# An antibody Fv against a DUF4160 domain

The binder covered a patch of strands and the neighboring helical surface of a DUF4160 domain-containing protein from Rhodobacterales. The patch was largely hydrophobic, with a few basic side chains set into it. Every structure and binding verdict here came from computation rather than experiment.

Target sequence: MPVLVRLQYCVIAMYSNDHNPPHFHILGFDGREAEMRLANLEVAKGNVDRRAIKEAVAWAEPRLDKLKETWNDLQS

Starting Fv: VH: QVQLQQSGTELMRPGASVKISCKAFGYTFTKYDMNWMKQRPGQGLDWIGYILPLFEDVTNNRKFKGKATLTVDRSSSTAYMELSSLTSEDSAVYYCARGDILTRESDYWGQGTLVTVSA VL: DIVLTQSPTYLAVSLGQRATISCRASESLLLFGLSLLHWYQQKPGQPPKLLIYRASSLQSGIPARFSGSGSRTDFTLTINPVETDDVATYYCQQGRKPPLTFGSGTKLEIK

Modelled complex:
């Protein structure tokens, strides 16, 4: 599991050779999962607790350039 | 052969600052946390904090906030810890240790750096 | 902060016998069904060495006479049989949440 970070309400992961468009996965501690698009930080698939969504957006927003770079590295 | 190599012994005066390095070998530096621990002679272990090299995210133990500053240089696979405003209470061995991002065990440790602050 | 209480502080065991060290956490260490409690051995002048991670998983290169058990809050490190190389201080550590914390240690001696 290519974990990028463990936060208070979730884990953020990004996979090699994953489907487009660019996204990361939010893994809730209750076992629920969601995919969040890098382009707009909106959930594209699945669901997790609202606190996990809010935390993931807050963490990802200032790091979007590095996250896009990481996506590109993982798909090469 | 994972290895963490720390910088050498530091003899310091009160009020000074010191920066300890920890160079990582044998693994992808950005896939693990780097932790720092303090151990006074004959005492247990205090966790200072960890840094996630990929994003340079730092989590500090509140006990060391303002005392210890954690940084990395990804291009050289090196982690740093700077200790400021040194007192005799900072005299200890300091360890860096590679940590799992999810489960937080530290599987490889540096050899330790002795810091001695003269009274 | 999660407090880890180790017992005993000092343990003397005859060669070939079983040593048992306890670690109790002040709150559950479960995350994703994993107990985030880890055990280390430290000899004088050396860094700690990981023995057991996630309560019961044996670290590569560690002899099978070391084992770990427990869940949630109550954990045990077992050394069986005890050998002279096992004279050391043993620490538990929790990975559940920052600040990461260690037990106060258990010093093992051969009687």
């Amino acid at each position: 599991m290519p974990v990028l970070v463990r936060l208070q309400y979730c884990v953020i992961a990004m996979y090699s050779n994953d489907h487009n468009p660019p996204h990361f996965h939010i893994l809730g501690f209750d076992g629920r999962e969601a995919e969040m698009r890098l382009a707009n930080l909106e959930v594209a698939k699945g669901n997790v607790d609202r606190r996990a969504i809010k935390e993931a957006v807050a963490w990802a927003e200032p790091r979007l350039d590095k996250l896009k770079e990481t996506w590109n590295d993982l798909q090469s | 052969q994972v290895q963490l190599q720390q910088s050498g012994t530091e003899l310091m005066r009160p009020g000074a600052s010191v920066k300890i390095s920890c160079k990582a070998f044998g693994y992808t530096f950005t896939k693990y946390d780097m932790n720092w621990m303090k151990q006074r002679p004959g005492q247990g272990l205090d966790w200072i904090g960890y840094i996630l090299p990929l994003f340079e995210d730092v989590t500090n133990n509140r006990k060391f906030k303002g005392k210890a500053t954690l940084t990395v240089d990804r291009s050289s696979s090196t982690a740093y810890m700077e200790l400021s405003s040194l007192t005799s209470e900072d005299s200890a061995v300091y360890y860096c240790a590679r940590g799992d991002i999810l489960t937080r065990e530290s599987d490889y440790w540096g050899q330790g750096t002795l810091v001695t602050v003269s009274a | 902060d999660i407090v880890l209480t180790q017992s005993p502080t000092y343990l003397a065991v005859s060669l070939g016998q079983r040593a048992t060290i306890s670690c109790r956490a002040s709150e559950s260490l479960l995350l994703f069904g994993l107990s985030l409690l880890h055990w280390y051995q430290q000899k004088p002048g050396q860094p700690p060495k990981l023995l057991i991670y996630r309560a019961s998983s044996l670290q590569s290169g560690i002899p099978a006479r070391f084992s770990g058990s427990g869940s949630r809050t109550d954990f045990t490190l077992t050394i069986n049989p005890v050998e002279t190389d096992d004279v050391a201080t043993y620490y538990c550590q929790q990975g559940r949440k920052p600040p990461l914390t260690f037990g106060s240690g258990t010093k093992l001696e051969i009687k």

HC and LC mark the binder's heavy and light chains, each numbered sequentially. HC CDR2 lay against target W59, R63, K66 and L67, HC CDR3 ran along target V3 to R6, and the LC loops met target R6 and F29. Each variant was made from the best design so far, called the parent.

## The strands and the helical face

The first variant combined L to V at HC position 52, L to W at LC position 31 and R to Q at LC position 96. The HC leucine had touched target V5, the LC leucine target R6 and F29, and the arginine had made a backbone hydrogen bond to R6. The variant was predicted to stick less well than the parent. HC V52 only grazed target L4, and although LC W31 and Q96 added contacts, LC G95 lost its hydrogen bond to target R6. The gains apparently did not cover the losses.

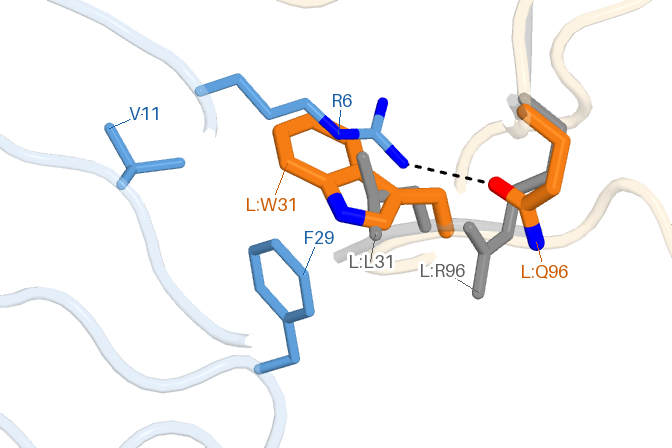
L to W at LC position 31 and R to Q at LC position 96, old side chains gray and new orange, with target R6, V11 and F29 in blue. Here and below, any dashes link polar atoms that lie close in one sampled model; the description keeps to bonds found in a majority of the models.

Next came F to W at HC position 55, I to L at HC position 101 and L to W at LC position 31. HC F55 had nestled among target L4, W59, R63, K66 and L67, while HC I101 covered target V3 and V5. The modelled complex was greatly destabilized, and no reliable pose emerged. Tryptophan may have crowded the phenylalanine's site, though that replacement was not isolated.

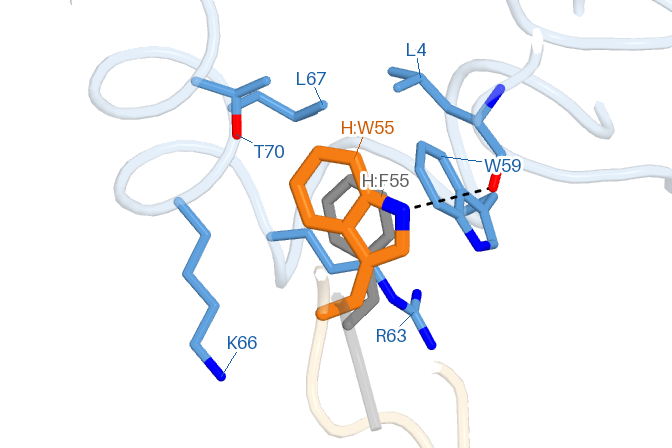
F to W at HC position 55, with target L4, W59, R63 and K66.

Another variant carried L to F at HC position 52 and L to Q at both HC position 102 and LC position 31. HC L102 had rested on target R6 and made a backbone hydrogen bond to it. Against the parent, this ranked far lower for predicted binding and could not be placed with confidence. Making two leucines polar plausibly removed useful hydrophobic cover around target R6.

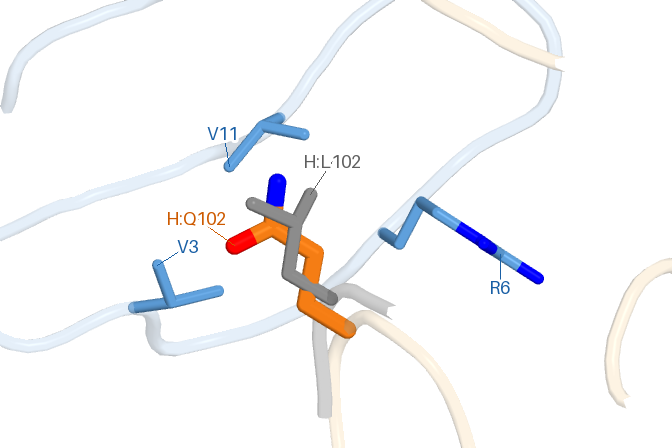
L to Q at HC position 102, with target V3, R6 and V11.

F to H at HC position 55 was then joined by L to H at HC position 102 and G to E at LC position 95, whose backbone had bonded to target R6. The Fv was expected to bind much more loosely. Its placement was uncertain, but it had traded two greasy side chains for polar rings and added bulk where glycine had none.

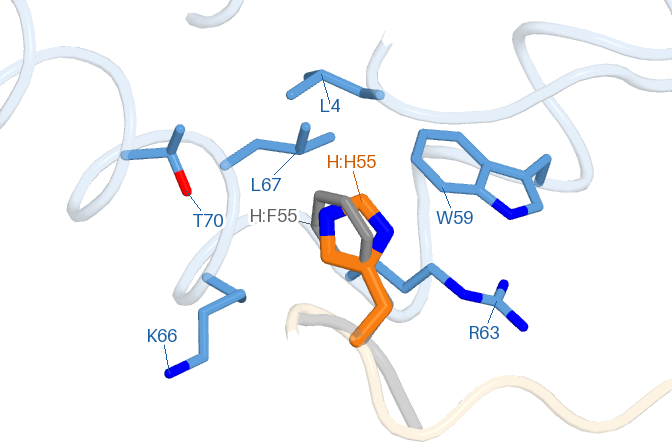
F to H at HC position 55, laid onto the parent's pose, with target L4, W59, R63 and K66.

Within HC CDR2, L to A at position 52 and F to L at position 55 accompanied D to Y at position 57. The aspartate had made a hydrogen bond to target W59 and a salt bridge with R63. The computed verdict was strongly unfavorable, with no dependable pose. Reduced packing and the lost charge could both have contributed.

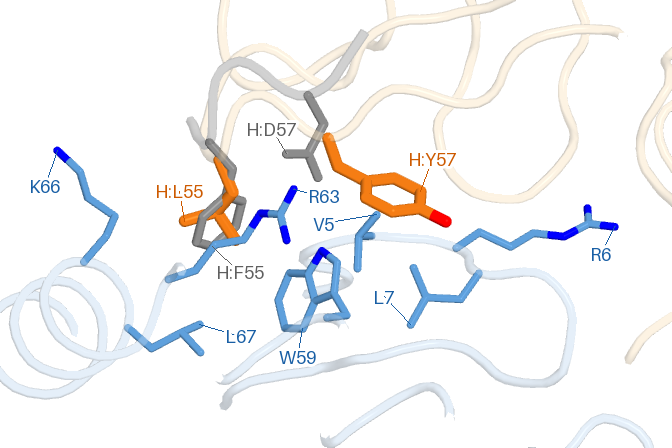
F to L at HC position 55 and D to Y at HC position 57, with target W59, R63, K66 and L67.

L to M at HC position 52 changed only the residue resting on target V5. This binder was predicted to hold less well, so the starting design remained the parent. Methionine merely brushed target L4, as valine had, suggesting that hydrophobicity alone was not enough here.

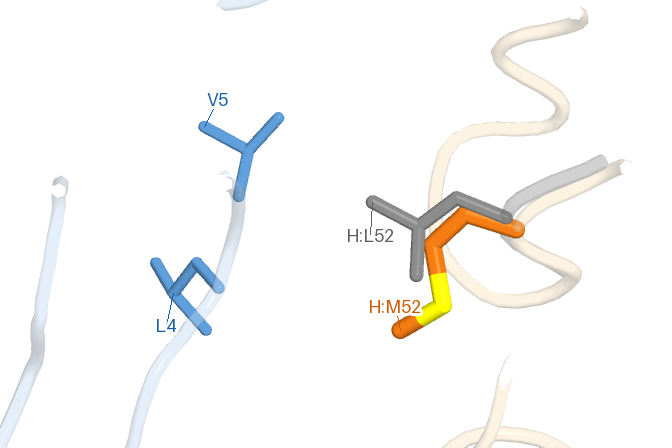
L to M at HC position 52, with target L4 and V5.

## The light-chain side

P to L at LC position 98 replaced a residue with no steady target contact. It stabilized the modelled complex and was carried forward. The leucine also stayed off the target, but HC R104 now leaned on target R6, and LC R96 came near that same positive charge. Removing proline may have let the loops resettle, though the contacts gave no clear explanation.

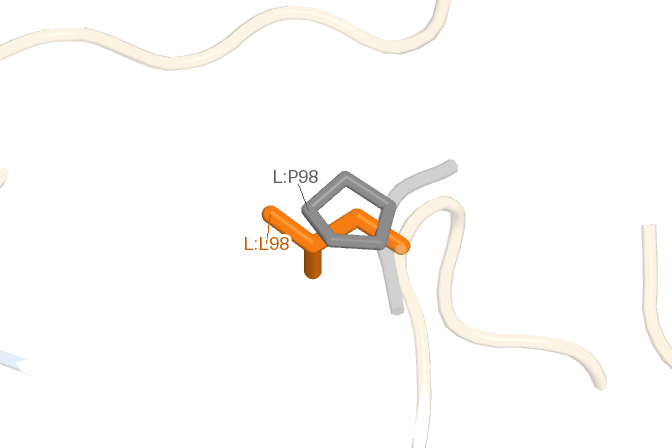
P to L at LC position 98, with no target residue near enough to draw.

The next variant combined K to A at HC position 31, F to M at LC position 32 and R to H at LC position 96. The lysine had no lasting contact, the phenylalanine had spanned target V11, L27, G28 and F29, and the arginine had sat beside target R6. It ranked above the parent for predicted binding, and all three replacements were kept. LC M32 touched only target F29, while LC H96 preserved the backbone bond without the like-charge pairing. Relief of repulsion was a plausible but unisolated cause.

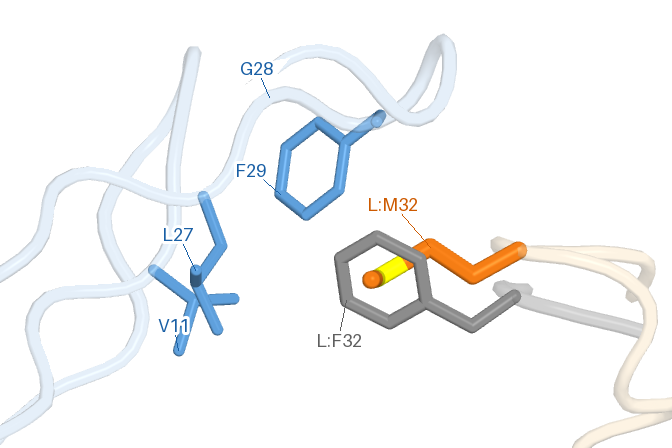
F to M at LC position 32, with target V11, L27, G28 and F29.

## The strand backbone and the rim

L to N at HC position 52 came with P to V at HC position 53 and K to D at LC position 97. Only the leucine had steadily touched the target, at V5. The variant was predicted to bind more tightly and became the parent. HC N52 hydrogen-bonded to the backbone of target L4, although HC D57 lost its bond to target W59. The new bond may have helped, but the other replacements, still out of contact, could have acted through loop shape or overall charge.

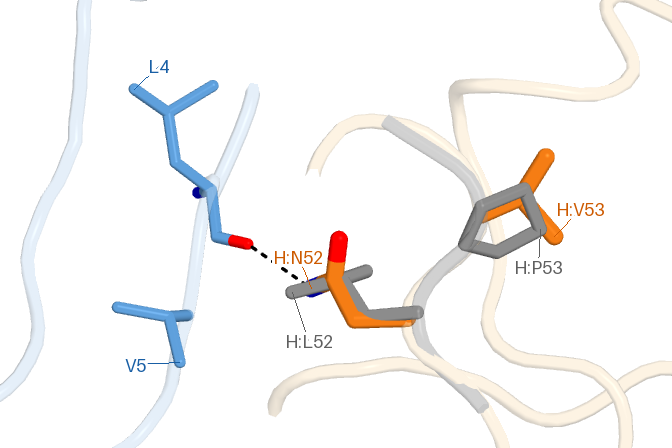
L to N at HC position 52 and P to V at HC position 53, with target L4 and V5.

H to Y at LC position 96 altered a residue bonded through its backbone to target R6. The computed verdict was about neutral, and histidine stayed. Tyrosine made the same bond, consistent with a contact largely independent of the side chain.

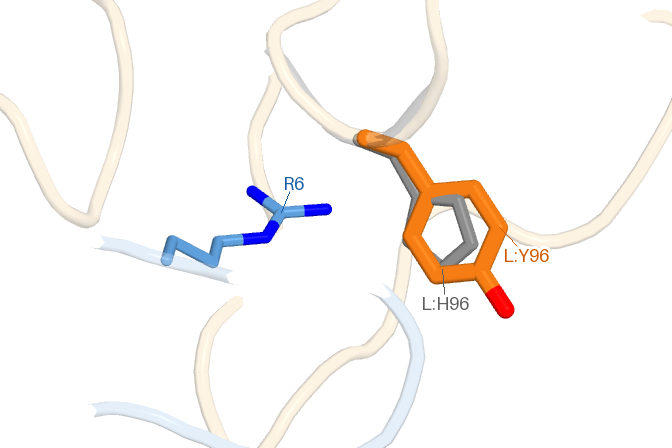
H to Y at LC position 96, with target R6.

L to N at HC position 54 replaced a leucine lying against target K66. This binder was expected to stick about as well as the parent, which was retained. Asparagine instead hydrogen-bonded to target T70, apparently an even exchange.

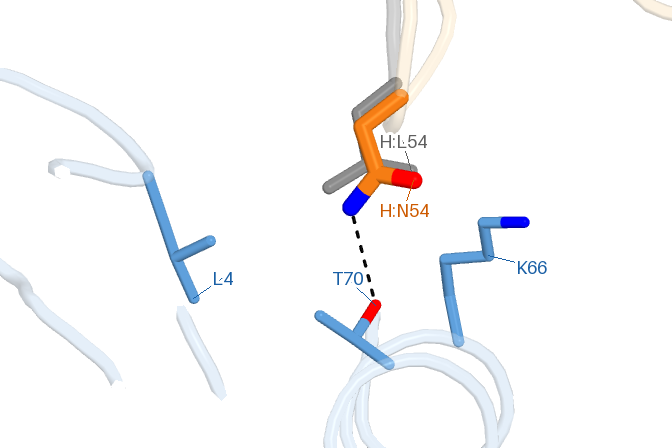
L to N at HC position 54, with target L4, K66 and T70.

N to E at HC position 52 replaced the residue bonded to the backbone of target L4. It destabilized the predicted complex. Glutamate lost the bond and only skimmed target V5, probably because it is longer and its carboxylate cannot donate a hydrogen bond.

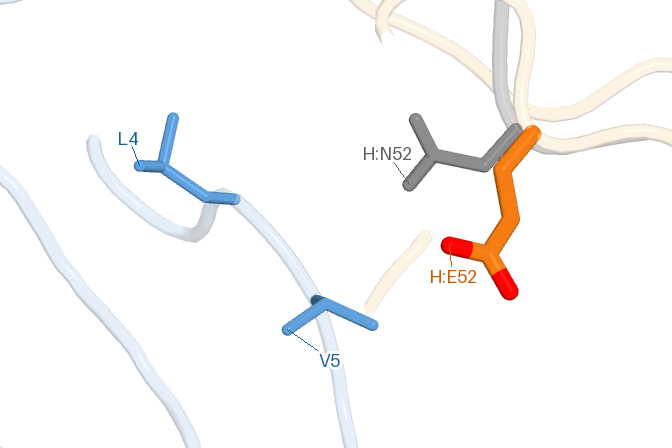
N to E at HC position 52, with target L4 and V5.

## Around the target's arginines

L to F at HC position 102 was combined with L to D at LC position 31 and L to I at LC position 36. In this parent, HC L102 covered target V3 and V11, LC L31 lay on target R6 and F29, and LC L36 grazed R6. The variant ranked lower for computed binding. HC F102 added packing against target M1 and R6, and LC D31 formed a salt bridge with R6. However, LC position 31 no longer touched target F29, and LC G95 lost its backbone bond, losses that may have outweighed the gains.

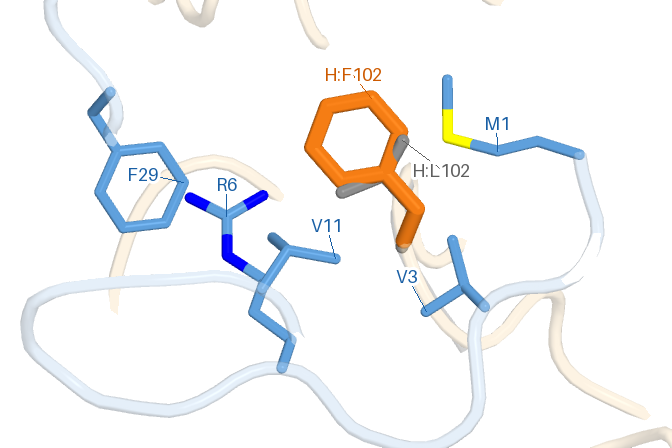
L to F at HC position 102, with target M1, V3, R6 and V11.

L to V at HC position 54, I to V at HC position 101 and L to I at LC position 31 followed. The old residues had touched target K66, V3 through V5, and R6 with F29, respectively. Predicted binding was looser. HC V54 still reached target K66, but HC V101 lost target L4 and LC I31 lost target R6, suggesting that length and branching mattered along the strand.

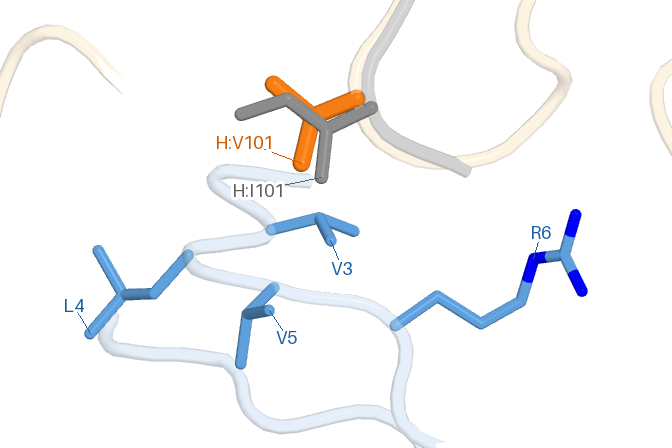
I to V at HC position 101, with target V3, L4, V5 and R6.

D to N at HC position 57 changed the salt-bridge partner of target R63. The modelled verdict was sharply unfavorable. Asparagine made only glancing contact with target V5 and R63. Since the two side chains are nearly the same size, charge was the likely difference.

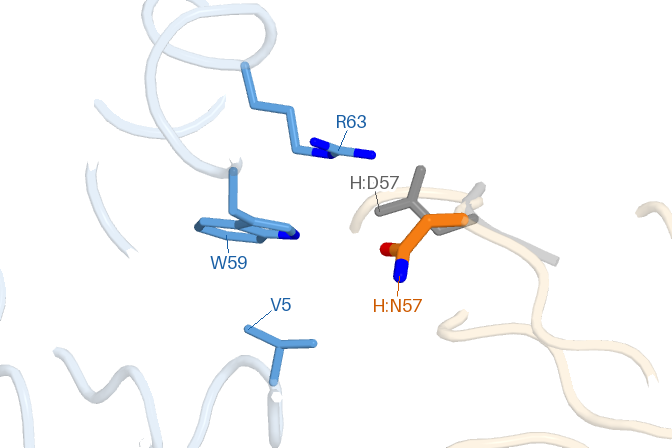
D to N at HC position 57, with target V5, W59 and R63.

A to K at HC position 31 and D to S at HC position 33, both without steady contacts, were combined with H to Y at LC position 96, beside target R6. The binder was predicted to hold about as well as the parent, which stayed. LC Y96 kept the backbone bond and neither HC replacement engaged the target. HC I101 slipped off target L4, so losing that contact did not always carry a net cost.

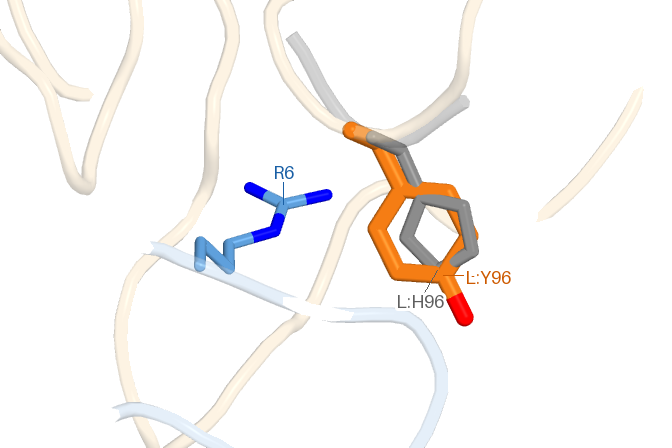
H to Y at LC position 96, shown with target R6.

## The whole interface

The best design ranked far above the start for predicted binding and had a confidently modelled interface. It carried HC A31, N52 and V53 with LC M32, H96, D97 and L98.

Final Fv: VH: QVQLQQSGTELMRPGASVKISCKAFGYTFTAYDMNWMKQRPGQGLDWIGYINVLFEDVTNNRKFKGKATLTVDRSSSTAYMELSSLTSEDSAVYYCARGDILTRESDYWGQGTLVTVSA VL: DIVLTQSPTYLAVSLGQRATISCRASESLLLMGLSLLHWYQQKPGQPPKLLIYRASSLQSGIPARFSGSGSRTDFTLTINPVETDDVATYYCQQGHDLPLTFGSGTKLEIK

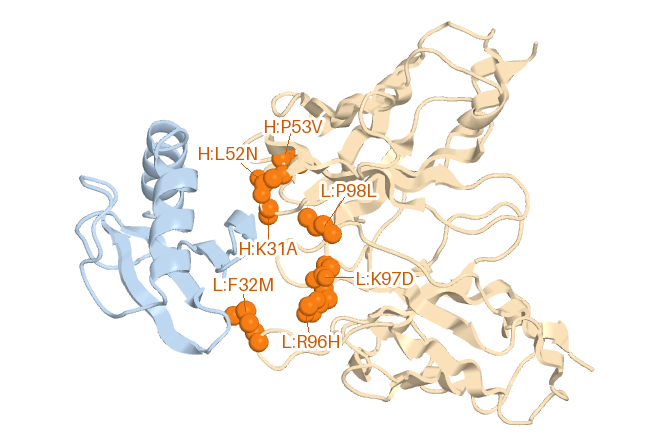
The final complex, target pale blue and binder pale orange, with side chains that differ from the start as orange spheres.

On the helical face, the predictions favored a carboxylate at HC position 57 for target R63, the clearest single-residue result. They also favored keeping phenylalanine at HC position 55, although it was only replaced in combinations. Along the strands, they favored a short amide at HC position 52 for the backbone of target L4, and the aliphatic shapes of HC I101, HC L102 and LC L31. Target R6 was held by backbone bonds from HC L102, LC G95 and LC H96. HC position 54 tolerated asparagine, and LC position 96 tolerated tyrosine.

The predictions argued against neutralizing HC D57 or putting methionine or glutamate at HC position 52. More tentatively, they discouraged a positive charge at LC position 96, a side chain at LC position 95, and polar replacements for the leucines around target R6.